# A minibinder against a HAD-IB family hydrolase

The starting design is a 92-residue minibinder that lays a broad, aromatic-rich face over a hydrophobic helical stretch of its target, a HAD-IB family hydrolase from Alphaproteobacteria. Its C-terminal end reaches into a more polar site nearby. All structures and binding outcomes here are computed predictions, and none comes from an experiment.

Target sequence: MAGTAIFDLDLTLTRRGTWSRFVLRLNARRPLFWLQLPVMGVLALAYKLGIGSRRAVKEYGLSTLKWASRETLETAAEAFARDEVPDGLRTQVMQVLEALREDGTDLVLATASAELTAIPIARALGMTRVVATRLEWDANGHLTGRLLGENCYDTEKLKRLEVEDAREPFARPVSFYSDHVSDLPVMLWADQAIAVNPLAPMRRAALEHAISIVDWDAPPATMVE

Starting design: MEIPLDFEFFRRLYEAAVDPDDRDELRRLFDELRDLIERTSDDVVFYIDFDGDGDRFEMTKKAALAYFDFLEALLSFDEDGDGSFFYFLDRL

Predicted starting complex, target first:
């Protein structure tokens, strides 16, 4: 079934989130960072209380990287991706991607995670296109601490995929893979949708919408060889 | 007297905080730290300085207890049972 397979990244292809681990990896030896975590917590609480925004939390986290040049960040992101692909993926992911590639299926990443890490991870996975949250850089090659445009999440992820489809049409059928209910708009748009290791909200939505559920942490049948 | 809060402790804390399956380990690490701070005299200064090269952040005993109580509440956040605080951040 040649076509296009579009994947969410965090907790769909990977066992854990990627962006926060990258931010921590780069900042762990900086004492100031450990004082910035409480501030990020206050912003996250404000968001949950309805008086803050998802964007403010994300941009504060991004601001913790302003000390590093673009070269430093891109080099670190390449290194992070080299570690994540062999060691951070769900058990079945490489087998699934290889089977799709052998069938001539285009592989696309669509994630709220930042382009900085998403692009080198996608490259390591052999993916042809990346739709991810964009970052703003200043003239001196440092992050401004702001997103470039909107967070690639929920309905904005769908809008970004529709723009990409208009620019360079996805071969049909389009399959979409995600673990999280925030991706339901994209799942309903795709020709086929698959819920990967879903928690309860996504599992309920999958049952409601007749979306297939898979467990990519289970060993493949041929893995014993 | 001055007591450093070293990188190895923060590394253990970070590793426990990013994995929702390590909630008990996270609690244990904070309990160990709180016990250490509470056993010291009130005139001891705690400081964060990993390699001696720059930023040094000093805290009185009272400030250290307040900071780590807040940090524990933050890192133990688990709305909707989705996992750790960092898991929540990655969903944003």

The binder's F7, F10, Y14, F50, F57 and Y67 gather around the target's stretch from L24 to P38, and binder helix 3 continues along it to G41. At the binder's C-terminal end, D90 hydrogen-bonds to target W19 and S20, R91 forms a salt bridge with target D179, and L92 rests against target R54 and V57. Every change below is in the binder, and each mutant is made from, and compared with, the best design so far.

## The hydrophobic face and the C-terminal end

What happens when F10→W, F57→L and F77→Q are made together?

Predicted affinity falls. W10 keeps target W34 and adds P31, but L57 holds only target L35, where phenylalanine also covered P31 and L32. Q77 lets go of target K48. The lost packing may outweigh the gain, though no single change can be blamed.

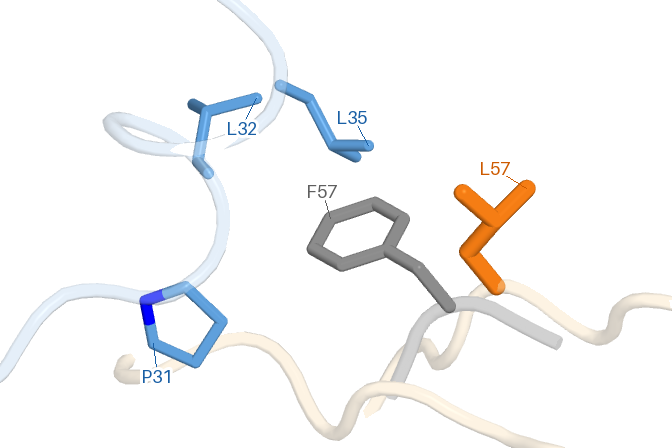
F57→L beside target P31, L32 and L35, with the old side chain in gray, the new one in orange and target residues in blue. Here and below, any dashes link polar atoms that lie close in one sampled model; the description keeps to bonds found in a majority of the models.

How does D90→E fare on its own?

It ranks lower. Glutamate keeps the hydrogen bonds to target W19 and S20, adds packing against W19, and remains near the like-charged target D10. The contacts do not explain the drop; perhaps the longer side chain fits the same site with more strain.

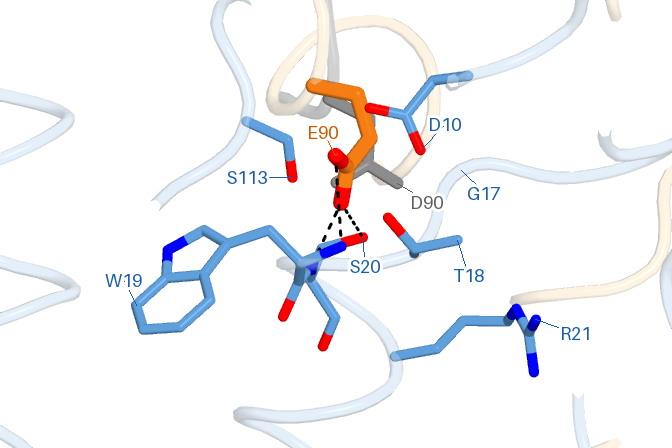
D90→E among target residues including D10, G17, W19 and S20.

What do F57→Y and F85→S do?

The pair is predicted to impair binding. Y57 retains target P31, L32 and L35, whereas the small, polar S85 loses target G41. Glycine leaves room on a helix surface for a large ring, so removing F85 is a plausible cause. Binder Y67 also loses target L35, however, and the new tyrosine may contribute.

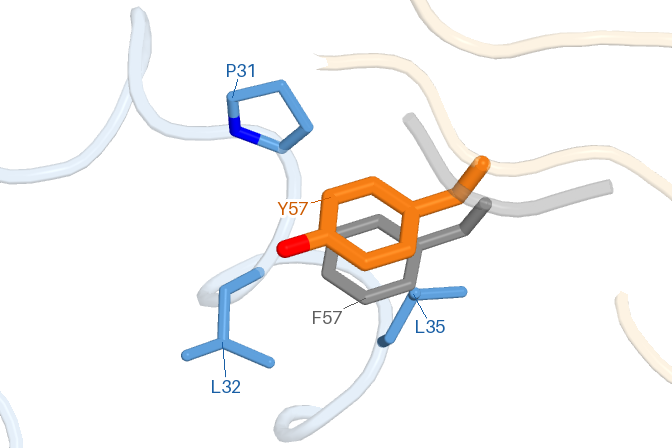
F57→Y with target P31, L32 and L35.

What follows from D90→P with L92→W?

Predicted affinity falls sharply, and the binder can no longer be placed reliably. Proline lacks the carboxylate that bonded to target W19 and S20 and tends to disturb helices. Tryptophan may crowd the space leucine occupied by target R54 and V57. Both explanations are inferences from the old contacts.

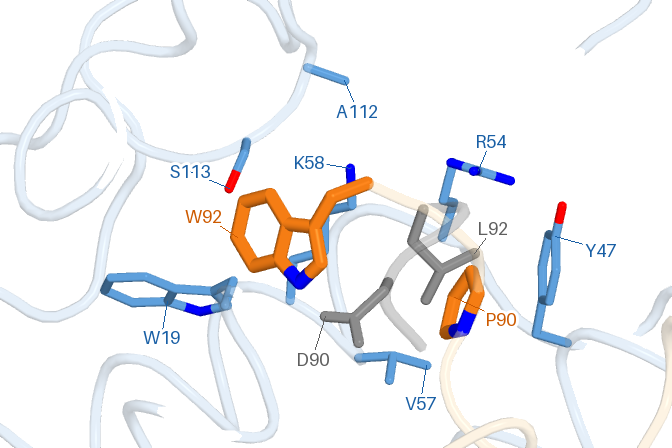
L92→W and D90→P, with target residues including W19, R54, V57 and K58.

How does the design respond to D82→V, F86→M and R91→T?

It ranks far lower, and its position on the target becomes uncertain. Previously D82 met target L199, F86 lay against target S20 and L24, and R91 reached target L11, H180 and D179. Threonine cannot supply arginine's salt bridge, which is a likely cost, although this mutant does not isolate it.

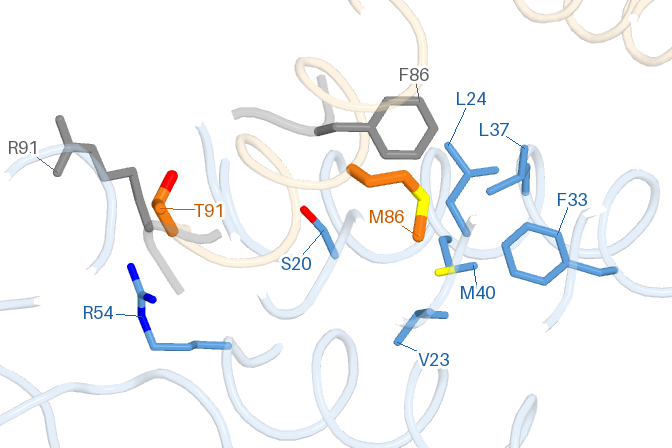
R91→T and F86→M, with target residues including S20, L24, M40 and R54.

## Along binder helices 3 and 4

What is the effect of L74→W?

The modelled interface deteriorates. Leucine sat against target L37 and G41, and with tryptophan no dependable binding arrangement emerges. Since this is the only change, a reasonable inference is that the large indole ring does not fit where the two helices meet.

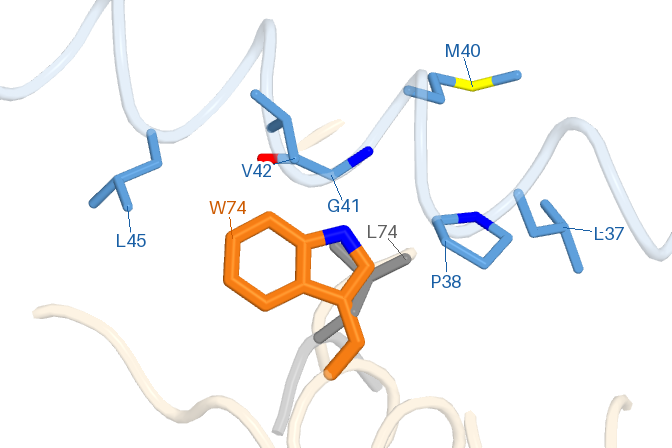
L74→W near target L37, P38, M40 and G41.

Where do E79→K, F88→W and D90→N leave the design?

They leave it ranked lower. Reversing the charge at position 79 removes a salt bridge to target K48, and the ring at 88 shifts from target Y47 to K48. N90 keeps the hydrogen bonds, adds the backbone of target T18 and removes the like-charge pairing with target D10. That looks favorable locally, but its effect cannot be separated from the others.

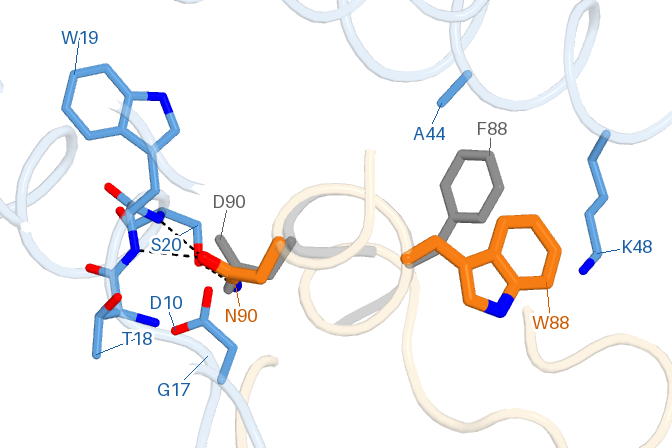
D90→N and F88→W, with target residues including D10, T18, W19, S20 and K48.

What comes of L71→V and L92→A?

Binding is predicted to weaken. V71 no longer reaches target L37. A92 preserves the backbone hydrogen bonds to target K58 and N151 but gives up packing against R54 and V57. Binder F50 and F57 also lose contacts. The shorter side chains probably leave hydrophobic surface uncovered, even where the backbone stays engaged.

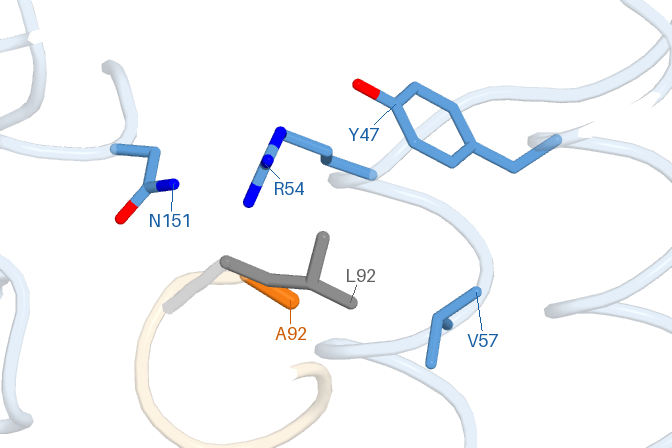
L92→A with target Y47, R54, V57 and N151.

## The aromatic cluster and helix 3

What happens with F7→Y and D55→E?

Predicted affinity rises, and both changes are carried forward in a new best design so far. Y7 lies against target A28 and R29 just as phenylalanine did, while E55 brushes target L32 as well as P31. A hydroxyl and a longer acidic side chain may suit this arginine-rich edge of the target, but the contacts show no clear reason for the gain.

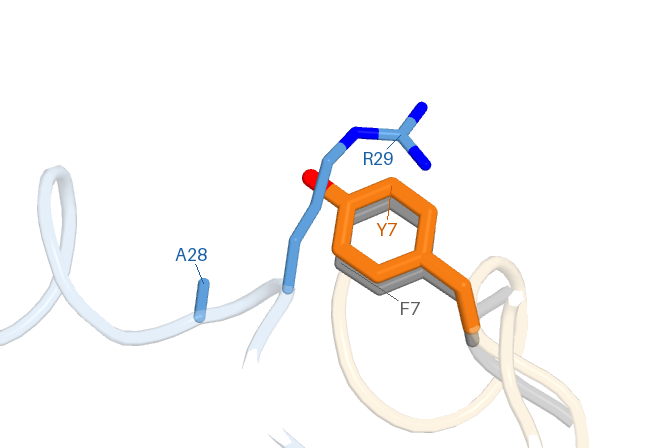
F7→Y beside target A28 and R29.

How do F57→V, Y67→M and F85→L fare together?

The mutant ranks far lower and has no trustworthy placement. F57 had covered target P31, L32 and L35, and F85 target G41 and A44. Y67 had met target W34 and P38 and hydrogen-bonded to the W34 backbone. The replacements are all hydrophobic, which suggests that ring shape or the tyrosine hydroxyl matters somewhere in this set.

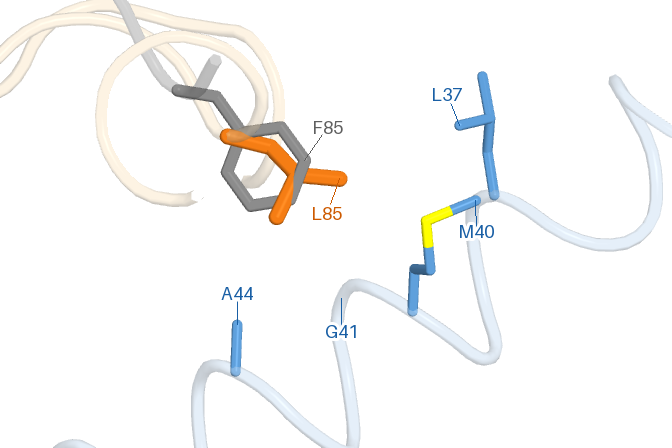
F85→L with target L37, M40, G41 and A44.

And what about F10→L, F50→I and F86→H?

The modelled interface deteriorates badly, leaving the new contacts uncertain. F10 and F50 had shared target W34, with F50 also spanning target R29, R30 and P31, while F86 met target S20 and L24. Smaller aliphatic side chains and a more polar histidine may cover these surfaces poorly, but their separate effects are unknown.

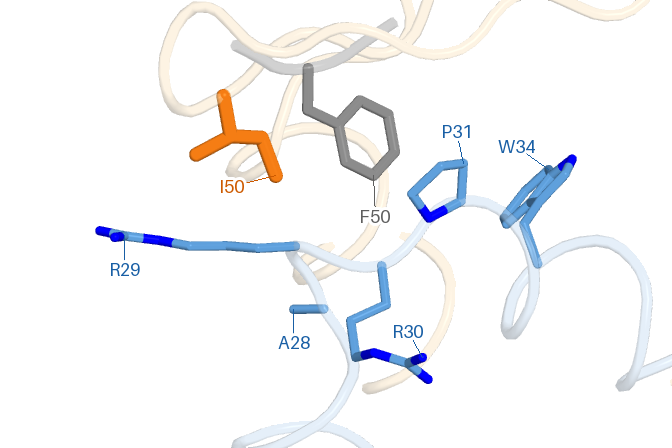
F50→I with target A28, R29, R30, P31 and W34.

What does L74→T do?

It is predicted to improve binding, and T74 joins Y7 and E55 in the best design so far. Threonine keeps target G41 and gives up L37. Around it, binder Y67 gains target L35, L71 gains target W34 and F77 gains target K48, although some contacts elsewhere lapse. Given the result with tryptophan, a compact side chain here may let its neighbors settle against the target.

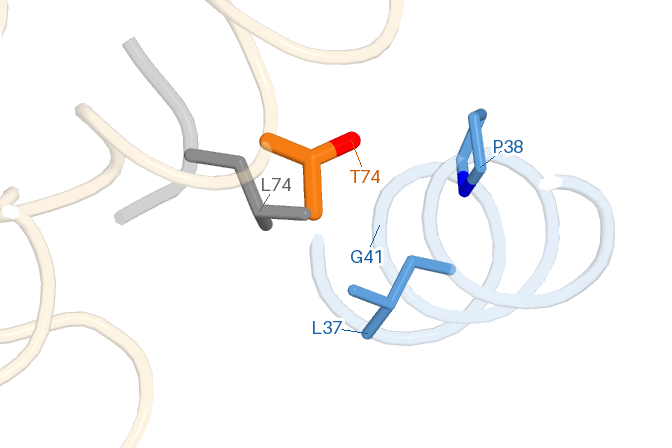
L74→T beside target L37, P38 and G41.

## Binder helix 4, helix 1 and the loops

How does F88→L compare?

Predicted affinity is about level, and the change is not kept. Phenylalanine lay against target A44 and Y47, whereas leucine only grazes A44. New contacts from binder F77 to target L45 and from binder L92 to target Y47 may make up the difference.

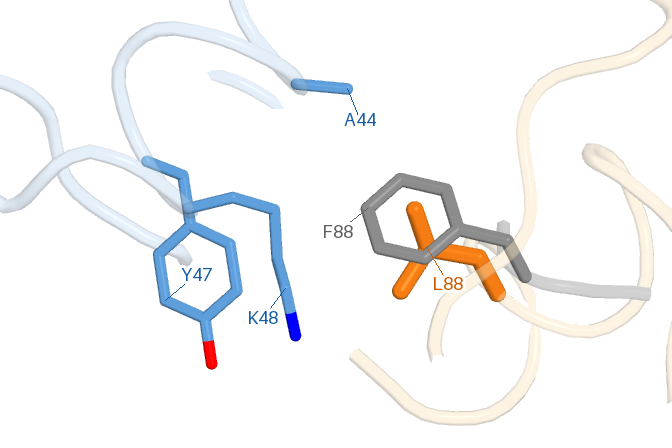
F88→L with target A44, Y47 and K48.

What results from F10→K, Y14→L and L89→I?

Predicted affinity falls steeply. K10 and L14 both still touch target W34, but aromatic rings are gone and a charge now sits by a hydrophobic patch. I89 loses the hold leucine had on target M40, and binder Y7, I48 and F57 each shed some packing. Contacts appear elsewhere, so the result suggests that the chemistry of a contact matters as well as its presence.

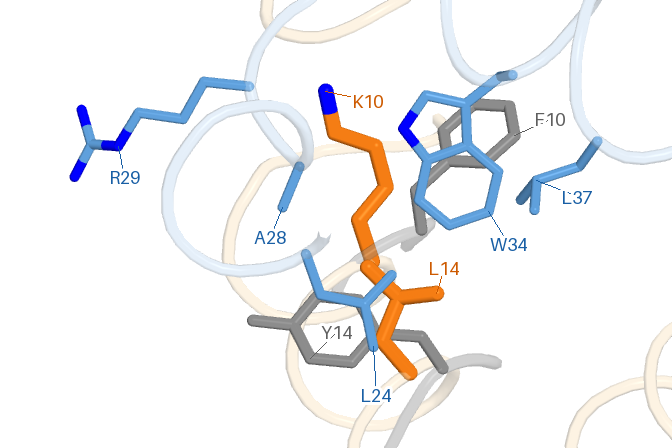
Y14→L and F10→K, with target L24, A28, R29, W34 and L37.

Where does a mutant with R11→M, D53→N and D82→K rank?

It ranks higher and becomes the best design so far, with all three changes retained. None of the replaced residues had a steady contact in the preceding design. M11 now lightly touches target L24, A28 and W34, N53 skims target R29 and P31, and K82 rests against target L199. Methionine plausibly suits that hydrophobic patch better than arginine, but the credit cannot be divided.

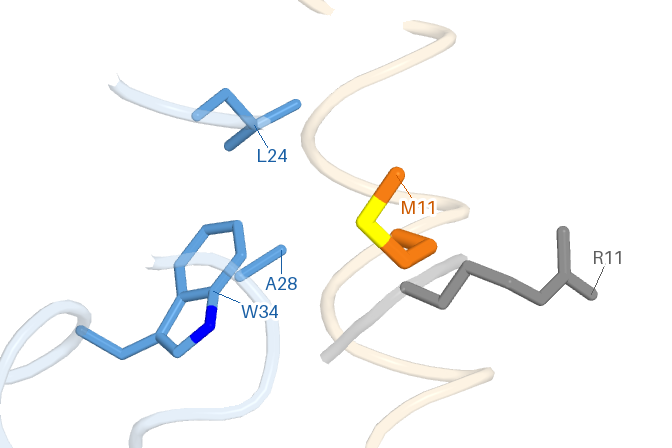
R11→M near target L24, A28 and W34.

What do F50→K and F88→Y bring?

They are predicted to impair binding severely. K50 loses the whole patch phenylalanine covered, target R29, R30, P31 and W34, and those arginines may repel its positive charge. Y88 keeps target A44 but loses Y47. Position 50 seems the likelier cause, since leucine at 88 also lost that contact without a clear penalty.

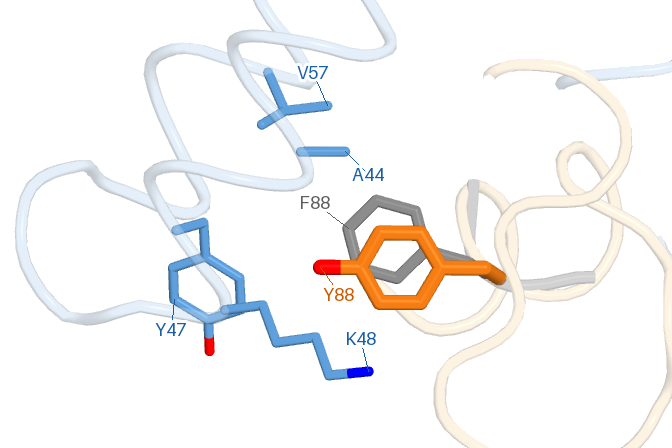
F88→Y with target A44, Y47, K48 and V57.

How do Y7→D, E55→L and R91→T play out?

The mutant ranks much lower. D7 trades ring packing for a salt bridge to target R29, and L55 makes no steady contact. T91 retains its backbone hydrogen bond to target R54 but loses L11, H180 and the salt bridge to D179. Binder F50 and F57 lose packing too. The new charge pair apparently cannot offset the losses at both ends of the interface.

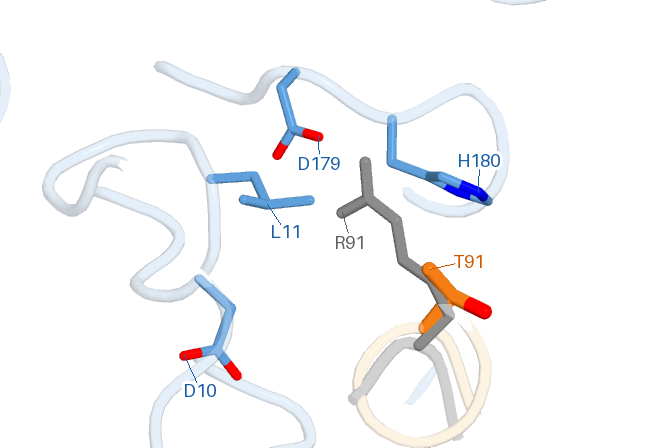
R91→T with target D10, L11, D179 and H180.

What is the outcome of T74→I, F88→M and R91→H?

The modelled interface deteriorates greatly. I74 still meets target G41, and M88 moves from target A44 and Y47 to K48. H91 keeps target L11 and H180 but forms no salt bridge with D179, while binder D90 loses its bond to the target W19 backbone. Arginine's charge and reach may therefore matter beyond its packing, though added bulk at 74 could also contribute.

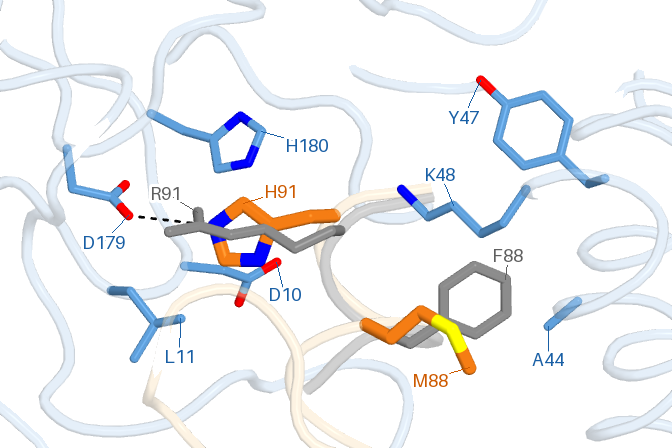
R91→H and F88→M, with target residues including L11, Y47, K48, D179 and H180.

## The interface as a whole

The best design overall carries F7→Y, R11→M, D53→N, D55→E, L74→T and D82→K. It ranks far higher than the starting design, and its interface is predicted with confidence.

Final design: MEIPLDYEFFMRLYEAAVDPDDRDELRRLFDELRDLIERTSDDVVFYIDFDGNGERFEMTKKAALAYFDFLEATLSFDEDGKGSFFYFLDRL

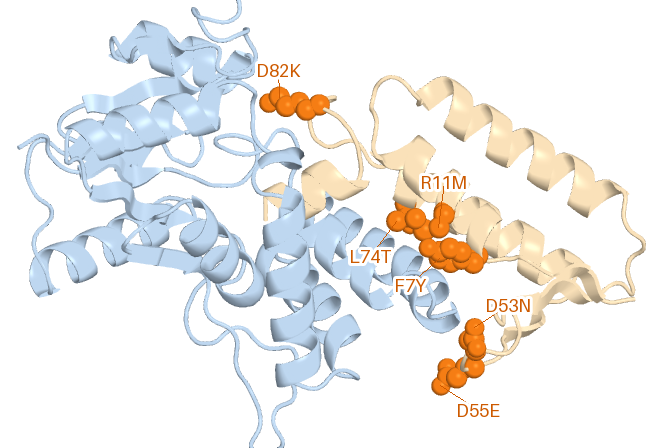
The final complex, with the target in pale blue, the binder in pale orange and side chains that differ from the start as orange spheres.

Around target P31 to P38, the predictions favor an aromatic cluster on the binder: F10, F50, F57 and Y67, the last also bonding to the target W34 backbone. Farther along, they favor substantial hydrophobic side chains at binder positions 71, 85, 86 and 89. These preferences come from combined changes, so they are firmer for the group than for any member. Single changes support compact threonine at 74, opposite target G41, and show that 88 tolerates leucine.

At the polar site, the predictions favor aspartate over glutamate at binder position 90, arginine at 91 to pair with target D179, and leucine at 92 against target R54 and V57. Room for adjustment appears mainly at the rim, in binder positions 7, 11, 53, 55 and 82. The modelled results argue against a bulky ring at 74, lysine in the aromatic cluster, removing several rings at once, and giving up the salt bridge at 91.